# Replacements in an antibody Fv against a sigma-70 region 4 protein

The surface covered by this antibody Fv lay on an RNA polymerase sigma-70 region 4 domain-containing protein from Bacillota, whose sequence here may represent a single domain. It comprised a short strand and neighbouring helices, with leucines and other hydrophobic side chains interspersed among polar and charged ones.

Target sequence: MVDALASPADTLAEVEDTLFLEEALSVLTPQQQRVIIATVLNGATEYEVAKKLGISQPAVHRIKVRALNRLRKHLVPDGPDQPVGT

Starting Fv: VH: QVQLQESGPGLVKPSETLSVTCTVSGGSIDSSSFLIGWIRQPPGKGLEWIGSIGPDGYIHYNPSLKSRVTISVDTSKNQFSLKLSSVTAADTAVYYCARLVIKISLGGGFSVQQFFDHWGQGTLVTVSS VL: DIQMTQSPSTLSASVGDSVTITCRASQSISKYLAWYQQKPGKAPKLLIYKASSLQSGVPSRFSGSGSGTEFTLTISSLQPDDFATYYCQQGRGKTLTFGQGTKLEIK

Structure prediction before any mutation:
Amino acid sequence: MVDALASPADTLAEVEDTLFLEEALSVLTPQQQRVIIATVLNGATEYEVAKKLGISQPAVHRIKVRALNRLRKHLVPDGPDQPVGT
Amino acid sequence: QVQLQESGPGLVKPSETLSVTCTVSGGSIDSSSFLIGWIRQPPGKGLEWIGSIGPDGYIHYNPSLKSRVTISVDTSKNQFSLKLSSVTAADTAVYYCARLVIKISLGGGFSVQQFFDHWGQGTLVTVSS
Amino acid sequence: DIQMTQSPSTLSASVGDSVTITCRASQSISKYLAWYQQKPGKAPKLLIYKASSLQSGVPSRFSGSGSGTEFTLTISSLQPDDFATYYCQQGRGKTLTFGQGTKLEIK
Repeated sequence: MVDALASPADTLAEVEDTLFLEEALSVLTPQQQRVIIATVLNGATEYEVAKKLGISQPAVHRIKVRALNRLRKHLVPDGPDQPVGT
Repeated sequence: QVQLQESGPGLVKPSETLSVTCTVSGGSIDSSSFLIGWIRQPPGKGLEWIGSIGPDGYIHYNPSLKSRVTISVDTSKNQFSLKLSSVTAADTAVYYCARLVIKISLGGGFSVQQFFDHWGQGTLVTVSS
Repeated sequence: DIQMTQSPSTLSASVGDSVTITCRASQSISKYLAWYQQKPGKAPKLLIYKASSLQSGVPSRFSGSGSGTEFTLTISSLQPDDFATYYCQQGRGKTLTFGQGTKLEIK
């Protein structure tokens, strides 16, 4: 699961959208940090993380998606479209 | 800036536990993203990753050494520690600590690259009777 | 575990030559490959990460390429300071593996 390949449709942005871990963690919520560390860095499956956190696997997946969106927003400077994520 | 300094025993007898510390200066390891790896190199041989440690339960070991290795951190001393049990002459090596950098790629999902951007000078540990 | 195999094990060349060192992974590692230089008695020094990104302070005569399972380090216009041992390292996933090394010797 860790280092699972992105779908072919997502690969073009991948080369330009990188950041250091310390930067990533600084913008994520504590729950997002725990999920990202467990899945992306430690290779736990979303099922394993869901069991550990006492939430559903779809909820873990949603946390990962929100984390990704928050990191992408962080890499793109503010524009006129107020991208306020939580 | 951040500097890494290994300190080890020099000589360890077979069957005992090898212990090396890595002291960080010029920065705090309380940071939620400060990570290090332990790498060893037998004299005249190549590099072997032993394991890595970081915040929030980030700990990984080389499977070939996992049964004998423990890596830990003491944030109050700004130190990382490596212990390798039941050593033999094959464990004679220069032991390095190195800062582990993780870069996260956001395309499609998450993926990571891990590499070592700053290394300590190394400390030789010899296993001999 | 992902095995990394470097070739050649030893390479002889002269100052001014261009050389290429190859690193092969036993399974795809995307671009998650780093190259290190090590001189006798010294710690390794990072040269390249993400297959082709040059670390700050590394001369532009060093370049890297590749993805998937095959990668190369190219050193153009060799300088005396470049005679050293070179290691590749895969950084995909939770285990890390180095190649066995390539010693670049002066001819």

Structures and outcomes alike were computed rather than measured, with effects on binding inferred from the modelled interfaces. Antibody residues are marked HC for the heavy chain or LC for the light chain, and unmarked residues belong to the target. Numbering is sequential along each chain and follows no antibody scheme. Each variant was built on the current lead, the best design up to that point, and compared with it.

## Variant 1: HC p.Ser33Lys

HC p.Ser33Lys, in CDR-H1, gave a predicted gain and became the current lead. The starting Fv could not be placed reliably on the target, whereas the variant docked with HC Lys33 against Leu25 in a target helix. The long aliphatic stem of lysine may have reached a surface that serine could not, although there was no trustworthy earlier pose for comparison.

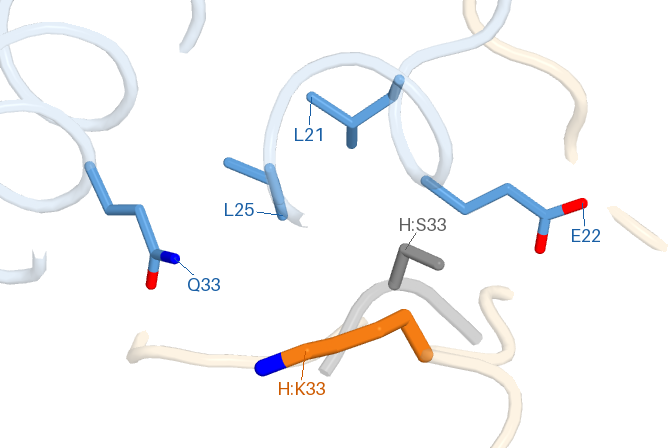
HC p.Ser33Lys, with the old side chain in gray, the new one in orange, and target Leu21, Glu22, Leu25 and Gln33 in blue. The close-ups each come from a single predicted structure, whose polar contacts are dashed; the text counts only contacts that most of the models share.

## Variant 2: HC p.Gly57Asp and HC p.Phe110Leu

Combining HC p.Gly57Asp in CDR-H2 with HC p.Phe110Leu in CDR-H3 was predicted to be neutral, and neither was kept. HC Phe110 had spread across Ile36, Val40, Lys64, Ala67, Leu68 and Leu71, while the smaller leucine retained only Leu68. HC His60 also lost its contacts with Leu41 and Asn42, and HC Leu106 came away from Leu68.

In exchange, where HC Gly57 had merely grazed Asn42, HC Asp57 hydrogen-bonded to it through the backbone and formed a salt bridge with Lys52. These polar gains may have offset the lost packing.

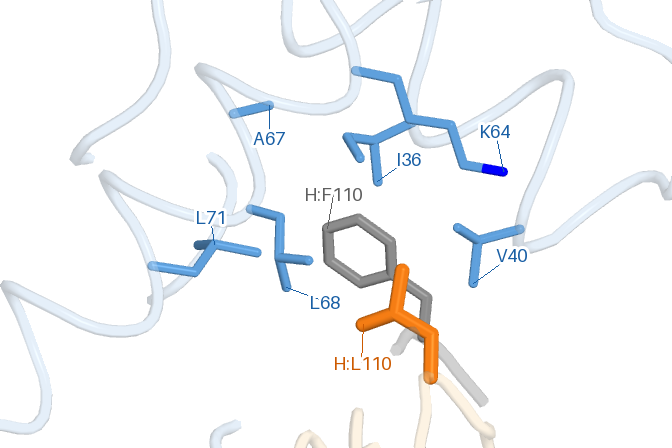
HC p.Phe110Leu among target Ile36, Val40, Lys64, Ala67, Leu68 and Leu71.

## Variant 3: HC p.Ile104Leu and HC p.Gly108Arg

With HC p.Ile104Leu and HC p.Gly108Arg, both in CDR-H3, the Fv was expected to be a stronger binder, and both were carried forward. HC Leu104 preserved the main-chain hydrogen bond to Leu19 but, in this model, lacked the isoleucine's contact with Leu21. HC Arg108 only brushed Leu68 and Arg72, little more than the glycine's slight touch on Arg72. Next door, the backbone of HC Gly107 gained a hydrogen bond to Arg72. The loop may have settled more favourably, but neither replacement could be credited separately.

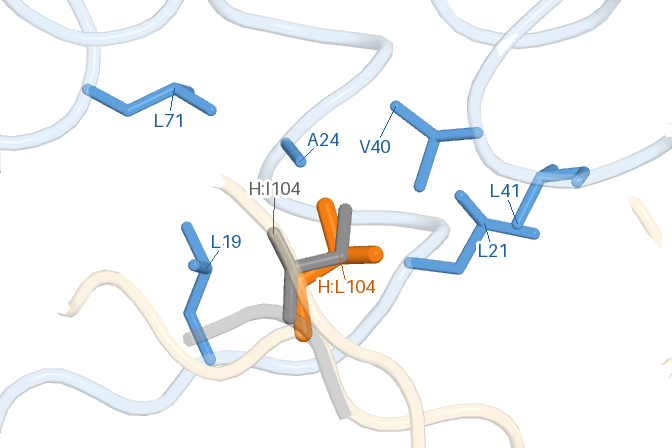
HC p.Ile104Leu with target Leu19, Leu21, Ala24, Val40, Leu41 and Leu71.

## Variant 4: HC p.Ser105Thr

The CDR-H3 replacement HC p.Ser105Thr was predicted to be beneficial and joined the current lead. Serine had hardly reached Asp17 and Thr18 on the target strand, whereas threonine hydrogen-bonded to Thr18. Threonine retains a hydroxyl and adds a β-branch that favours extended backbone, which plausibly suited a segment running beside a strand. Elsewhere, HC Lys33 picked up Glu22 and HC Leu35 lost contact with Leu21.

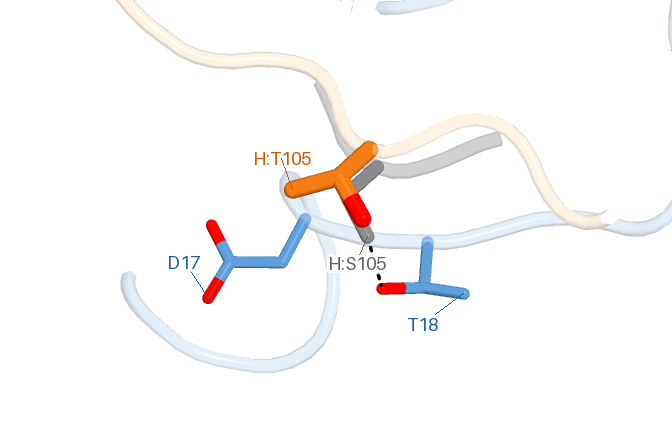
HC p.Ser105Thr beside target Asp17 and Thr18.

## Variant 5: HC p.Leu104Val and HC p.Phe110Tyr

HC p.Leu104Val and HC p.Phe110Tyr together produced a large predicted loss and were discarded. In the current lead, HC Leu104 bonded to the Leu19 backbone and rested against Leu21, while HC Phe110 covered Ile36, Val40, Ala67, Leu68 and Leu71. The variant had no dependable binding pose. Valine may have been too short, or the tyrosine hydroxyl may have been costly to bury among nonpolar residues, but the pair left these possibilities unresolved.

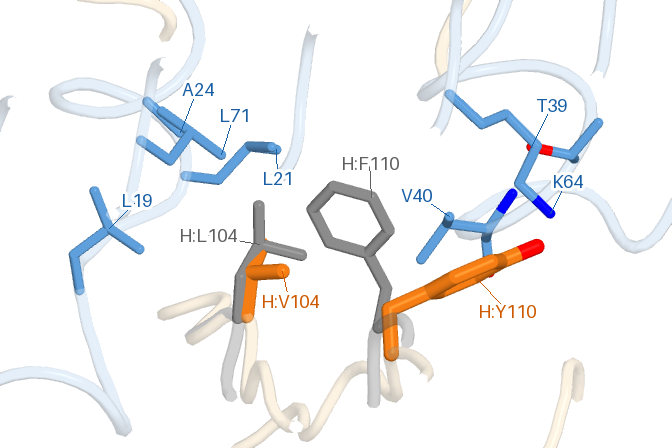
HC p.Leu104Val and HC p.Phe110Tyr, superimposed on the earlier design's pose, with target Leu19, Leu21, Ala24, Thr39, Val40, Lys64 and Leu71.

## Variant 6: HC p.Thr105Arg and LC p.Leu54Gln

The variant carrying HC p.Thr105Arg and, in CDR-L2, LC p.Leu54Gln was expected to be a much weaker binder, so the current lead stood. HC Arg105 lay against Thr18 without the threonine's hydrogen bond, and the Fv shifted on the target. HC Lys33 left Glu22 and HC Leu106 left Leu68. New contacts evidently did not compensate: HC Leu35 met Leu21, and the backbones of HC Gly57 and HC Leu106 bonded to Asn42 and Arg72, respectively.

LC position 54 made no consistent target contact with either side chain. The bulky arginine was therefore the likelier cause, though an indirect light-chain effect remained possible.

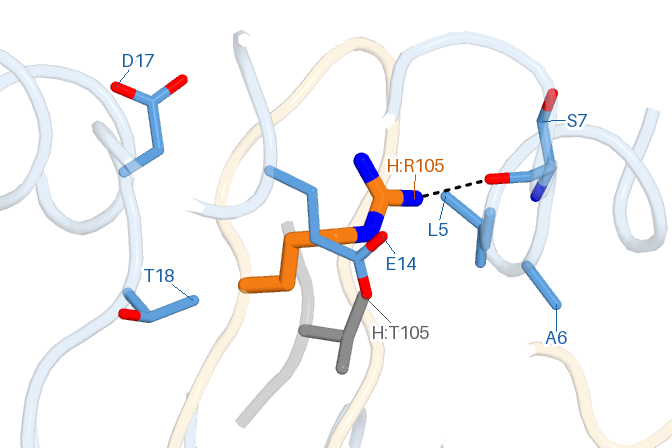
HC p.Thr105Arg with target Leu5, Ala6, Ser7, Glu14, Asp17 and Thr18.

## Variant 7: HC p.Thr105Asp and LC p.Leu54Phe

HC p.Thr105Asp with LC p.Leu54Phe was predicted to be strongly deleterious and was not retained. Aspartate also touched Thr18 without hydrogen-bonding to it, and LC Phe54, like the leucine, found no lasting partner on the target. The pose moved again, with HC Lys103 bonding to Thr18, HC Leu106 reaching Leu75 and HC Lys33 losing Glu22.

A carboxylate near Asp17 may have been repelled. Since variants with either charge fared badly, however, the simpler inference was that this site preferred a compact, neutral hydrogen-bonding residue.

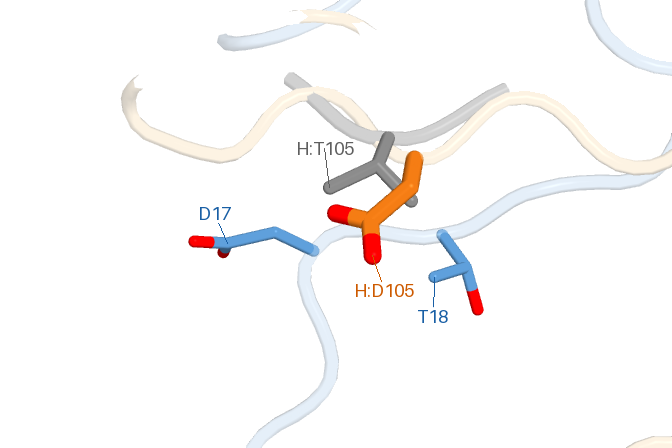
HC p.Thr105Asp next to target Asp17 and Thr18.

## Variant 8: HC p.Tyr58Phe

In CDR-H2, HC p.Tyr58Phe left predicted binding essentially unchanged, and the tyrosine stayed. Either ring leaned on Leu41, which HC Ile102 also contacted in the variant. The phenolic hydroxyl appeared to contribute little.

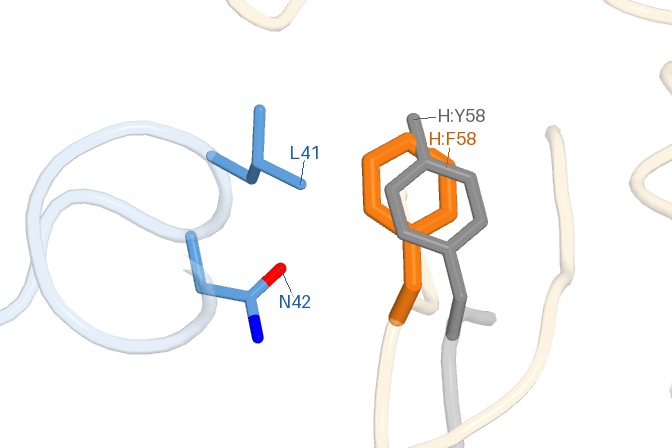
HC p.Tyr58Phe near target Leu41 and Asn42.

## Variant 9: HC p.Lys103Arg

HC p.Lys103Arg, in CDR-H3, brought a predicted loss and was set aside. Lysine had lain along Thr18 and Phe20; arginine kept the Phe20 contact and hydrogen-bonded to Thr18. With charge conserved and a hydrogen bond added, the contacts did not explain the result.

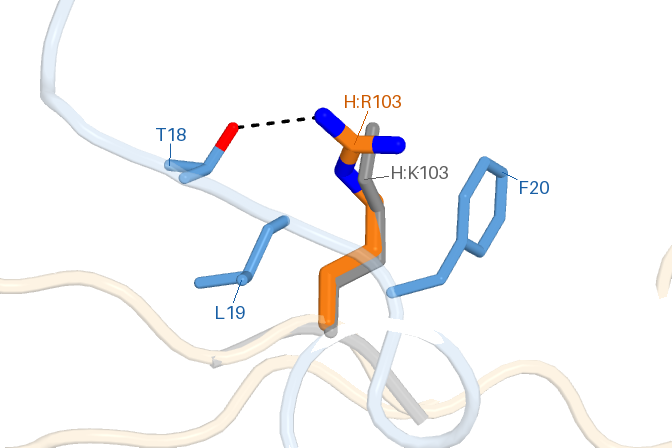
HC p.Lys103Arg alongside target Thr18, Leu19 and Phe20.

## Variant 10: HC p.Gln114Arg and LC p.Lys94Arg

HC p.Gln114Arg in CDR-H3 and LC p.Lys94Arg in CDR-L3 yielded a predicted gain, and both entered the current lead. HC Gln114 had made no stable target contact, but HC Arg114 hydrogen-bonded to the backbone of Leu41. LC Arg94 extended the lysine's contact with Asn42 to Gly43.

Here a target helix ended in a loop, an arrangement that typically exposes carbonyls suited to arginine's long reach and hydrogen-bond donors. HC Pro55 also settled onto Leu21, Ile37 and Leu41, while HC Tyr58 left Leu41. The benefit could have come from either arginine or from this accompanying repacking.

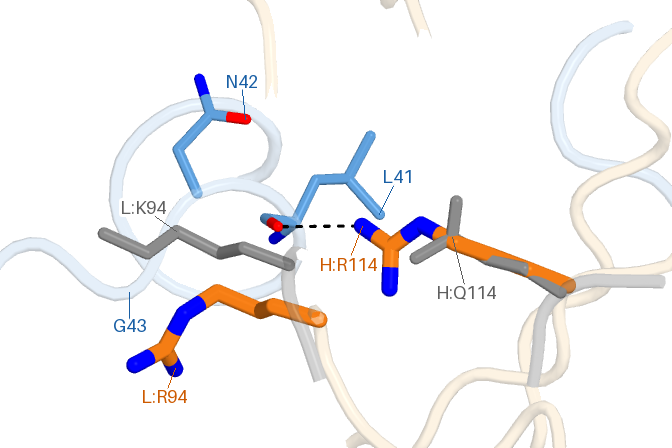
HC p.Gln114Arg and LC p.Lys94Arg around target Leu41, Asn42 and Gly43.

## Variant 11: HC p.Ile102Phe and HC p.Phe110Val

An Fv with the CDR-H3 replacements HC p.Ile102Phe and HC p.Phe110Val was expected to be a weaker binder and was not carried forward. HC Phe102 reproduced the isoleucine's main-chain bond to Leu21 and its packing with Leu21 and Leu41. HC Val110 held Val40 and Leu68 but gave up Ile36, Ala67 and Leu71.

HC Lys103 and HC Leu104 gained packing with Thr18 and Leu19, respectively, while HC His60 lost Asn42, HC Leu106 lost Leu68 and HC Val112 lost Leu41. Coverage of the helices thinned, although that did not establish which replacement was responsible for the outcome.

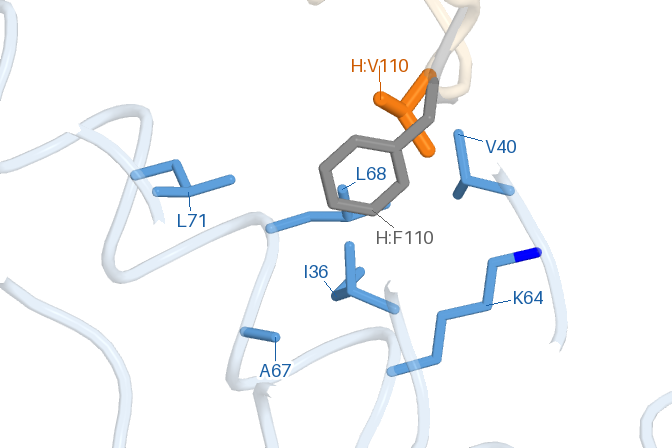
HC p.Phe110Val among target Ile36, Val40, Lys64, Ala67, Leu68 and Leu71.

## Variant 12: HC p.Tyr58Phe

Made on the updated lead, HC p.Tyr58Phe was again predicted to be neutral and was not adopted. The ring now rested against Asn42, with or without its hydroxyl. That group thus seemed dispensable in both settings.

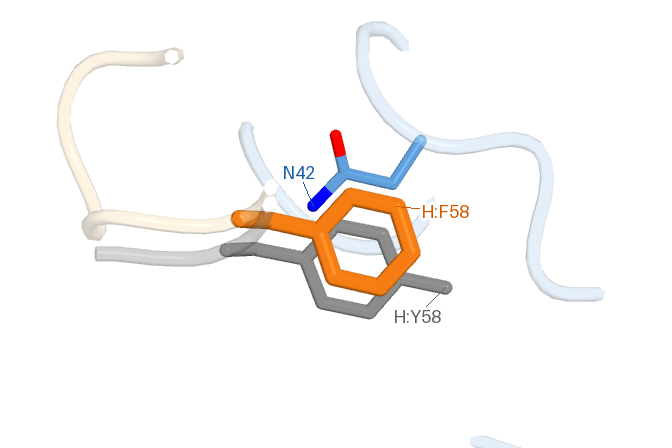
HC p.Tyr58Phe beside target Asn42.

## Variant 13: HC p.Thr105Arg and HC p.Arg114Gln

Pairing HC p.Thr105Arg with the reversion HC p.Arg114Gln gave a large predicted loss, leaving the current lead in place. HC Thr105, which in this lead packed against Glu16 and Thr18, gave way to an arginine contacting only Thr18. HC Gln114 lost the bond to the Leu41 backbone, and HC Pro55 lifted off Leu21, Ile37 and Leu41.

HC Tyr58 returned to Leu41, and hydrogen bonds appeared from the HC Gly57 backbone to Asn42 and from HC Lys103 to Thr18. Much of the repacking in variant 10 was undone, suggesting that it depended on HC Arg114, although either replacement could have contributed to the loss.

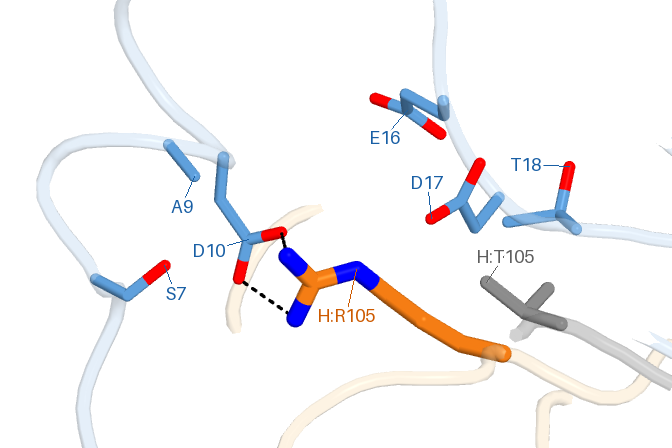
HC p.Thr105Arg with target Ser7, Ala9, Asp10, Glu16, Asp17 and Thr18.

## Variant 14: HC p.Lys103Arg

In this newer background, HC p.Lys103Arg produced no appreciable predicted change, and lysine was retained. Lysine contacted Leu19 and Phe20, whereas arginine contacted Phe20 and again bonded to Thr18. In neither background did that hydrogen bond translate into a predicted gain, perhaps because it merely replaced bonds to water.

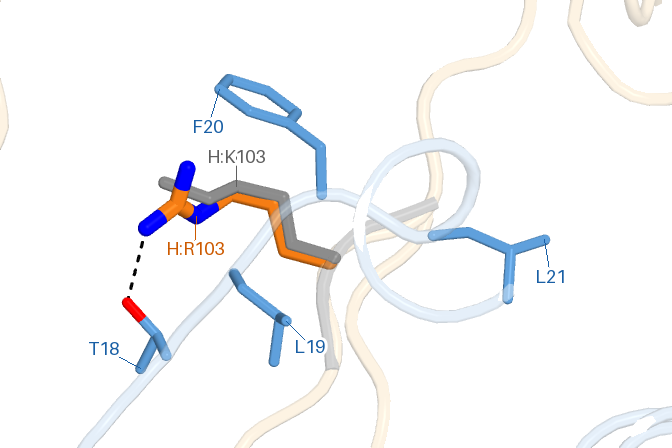
HC p.Lys103Arg alongside target Thr18, Leu19, Phe20 and Leu21.

## Variant 15: HC p.Ile102Phe

On its own, HC p.Ile102Phe was predicted to be strongly deleterious and was rejected. The main-chain bond to Leu21 and the packing with Leu21 and Leu41 all persisted, so the contacts offered no explanation. A rigid ring may have fitted between those leucines less well than the β-branched isoleucine. The loss exceeded that of variant 11, which therefore could not simply be blamed on HC Val110.

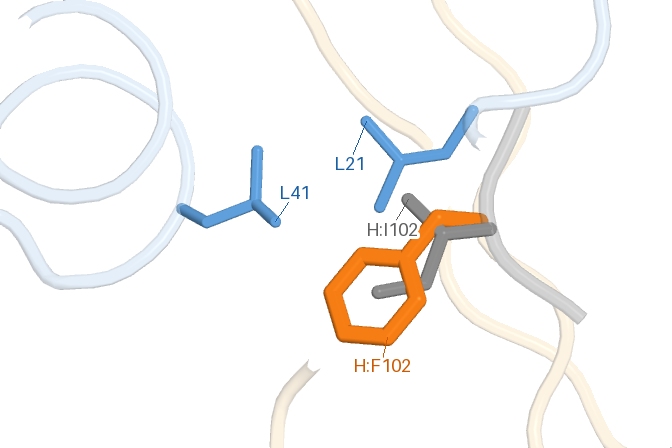
HC p.Ile102Phe with target Leu21 and Leu41.

## Variant 16: HC p.Leu104Asp

With HC p.Leu104Asp, the Fv was expected to be a far weaker binder, and the current lead was kept. Leucine had paired with the Leu19 backbone and lain against Leu21, but the aspartate variant could not be docked with any certainty. Burying a charge among these leucines was probably too costly, and aspartate's low strand propensity may have added to the penalty.

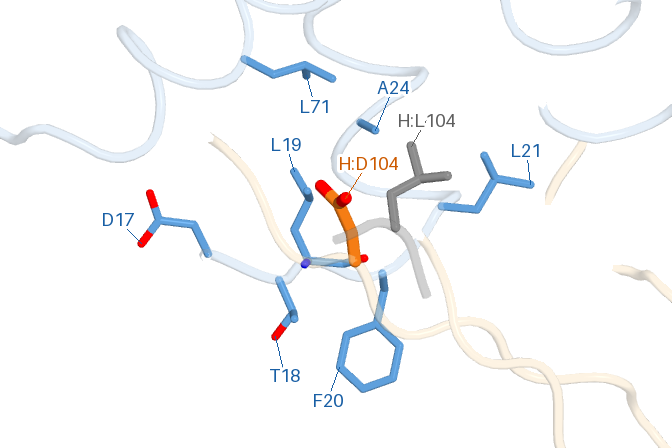
HC p.Leu104Asp, superimposed on the earlier design's pose, with target Asp17 through Leu21, Ala24 and Leu71.

## The final design and the target's preferences

The best design overall was variant 10, carrying HC p.Ser33Lys, HC p.Ile104Leu, HC p.Ser105Thr, HC p.Gly108Arg, HC p.Gln114Arg and LC p.Lys94Arg. It was expected to be a far stronger binder than the starting Fv, although its interface was predicted with only moderate confidence.

Final Fv: VH: QVQLQESGPGLVKPSETLSVTCTVSGGSIDSSKFLIGWIRQPPGKGLEWIGSIGPDGYIHYNPSLKSRVTISVDTSKNQFSLKLSSVTAADTAVYYCARLVIKLTLGRGFSVQRFFDHWGQGTLVTVSS VL: DIQMTQSPSTLSASVGDSVTITCRASQSISKYLAWYQQKPGKAPKLLIYKASSLQSGVPSRFSGSGSGTEFTLTISSLQPDDFATYYCQQGRGRTLTFGQGTKLEIK

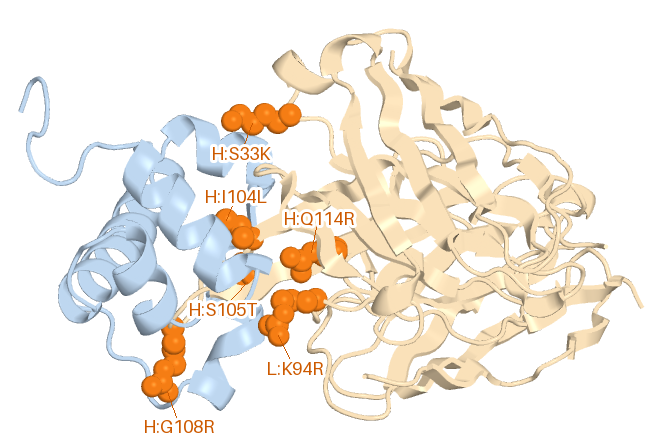
The whole final complex, with the target in pale blue, the Fv in pale orange and the side chains that differ from the start as orange spheres.

The predictions favoured a CDR-H3 running along the target strand, with HC Ile102, HC Leu104 and HC Leu106 pairing through their main chains with Leu21, Leu19 and Asp17, respectively, and laying aliphatic side chains on the target's leucines. Between them, HC position 105 did best with a small, neutral threonine. HC Phe110 and HC Val112 covered the hydrophobic helical surface, where phenylalanine reached furthest, although leucine at HC position 110 was tolerated alongside HC Asp57.

Around Leu41, Asn42 and Gly43, the models favoured the pair of arginines at HC position 114 and LC position 94, supported by HC Pro55, HC Asp56, HC His60 and either aromatic ring tested at HC position 58. Lysine at HC position 33 first gave a defined pose, though it was not among the final contacts.

The predictions argued against phenylalanine at HC position 102 and aspartate at HC position 104, and gave no reason to prefer arginine at HC position 103. On the less direct evidence of paired replacements, they also disfavoured either charge at HC position 105 and the combination of HC Val104 with HC Tyr110. Extra hydrogen bonds did not reliably improve predicted binding, so they appeared worth seeking only where strand pairing and hydrophobic fit were preserved.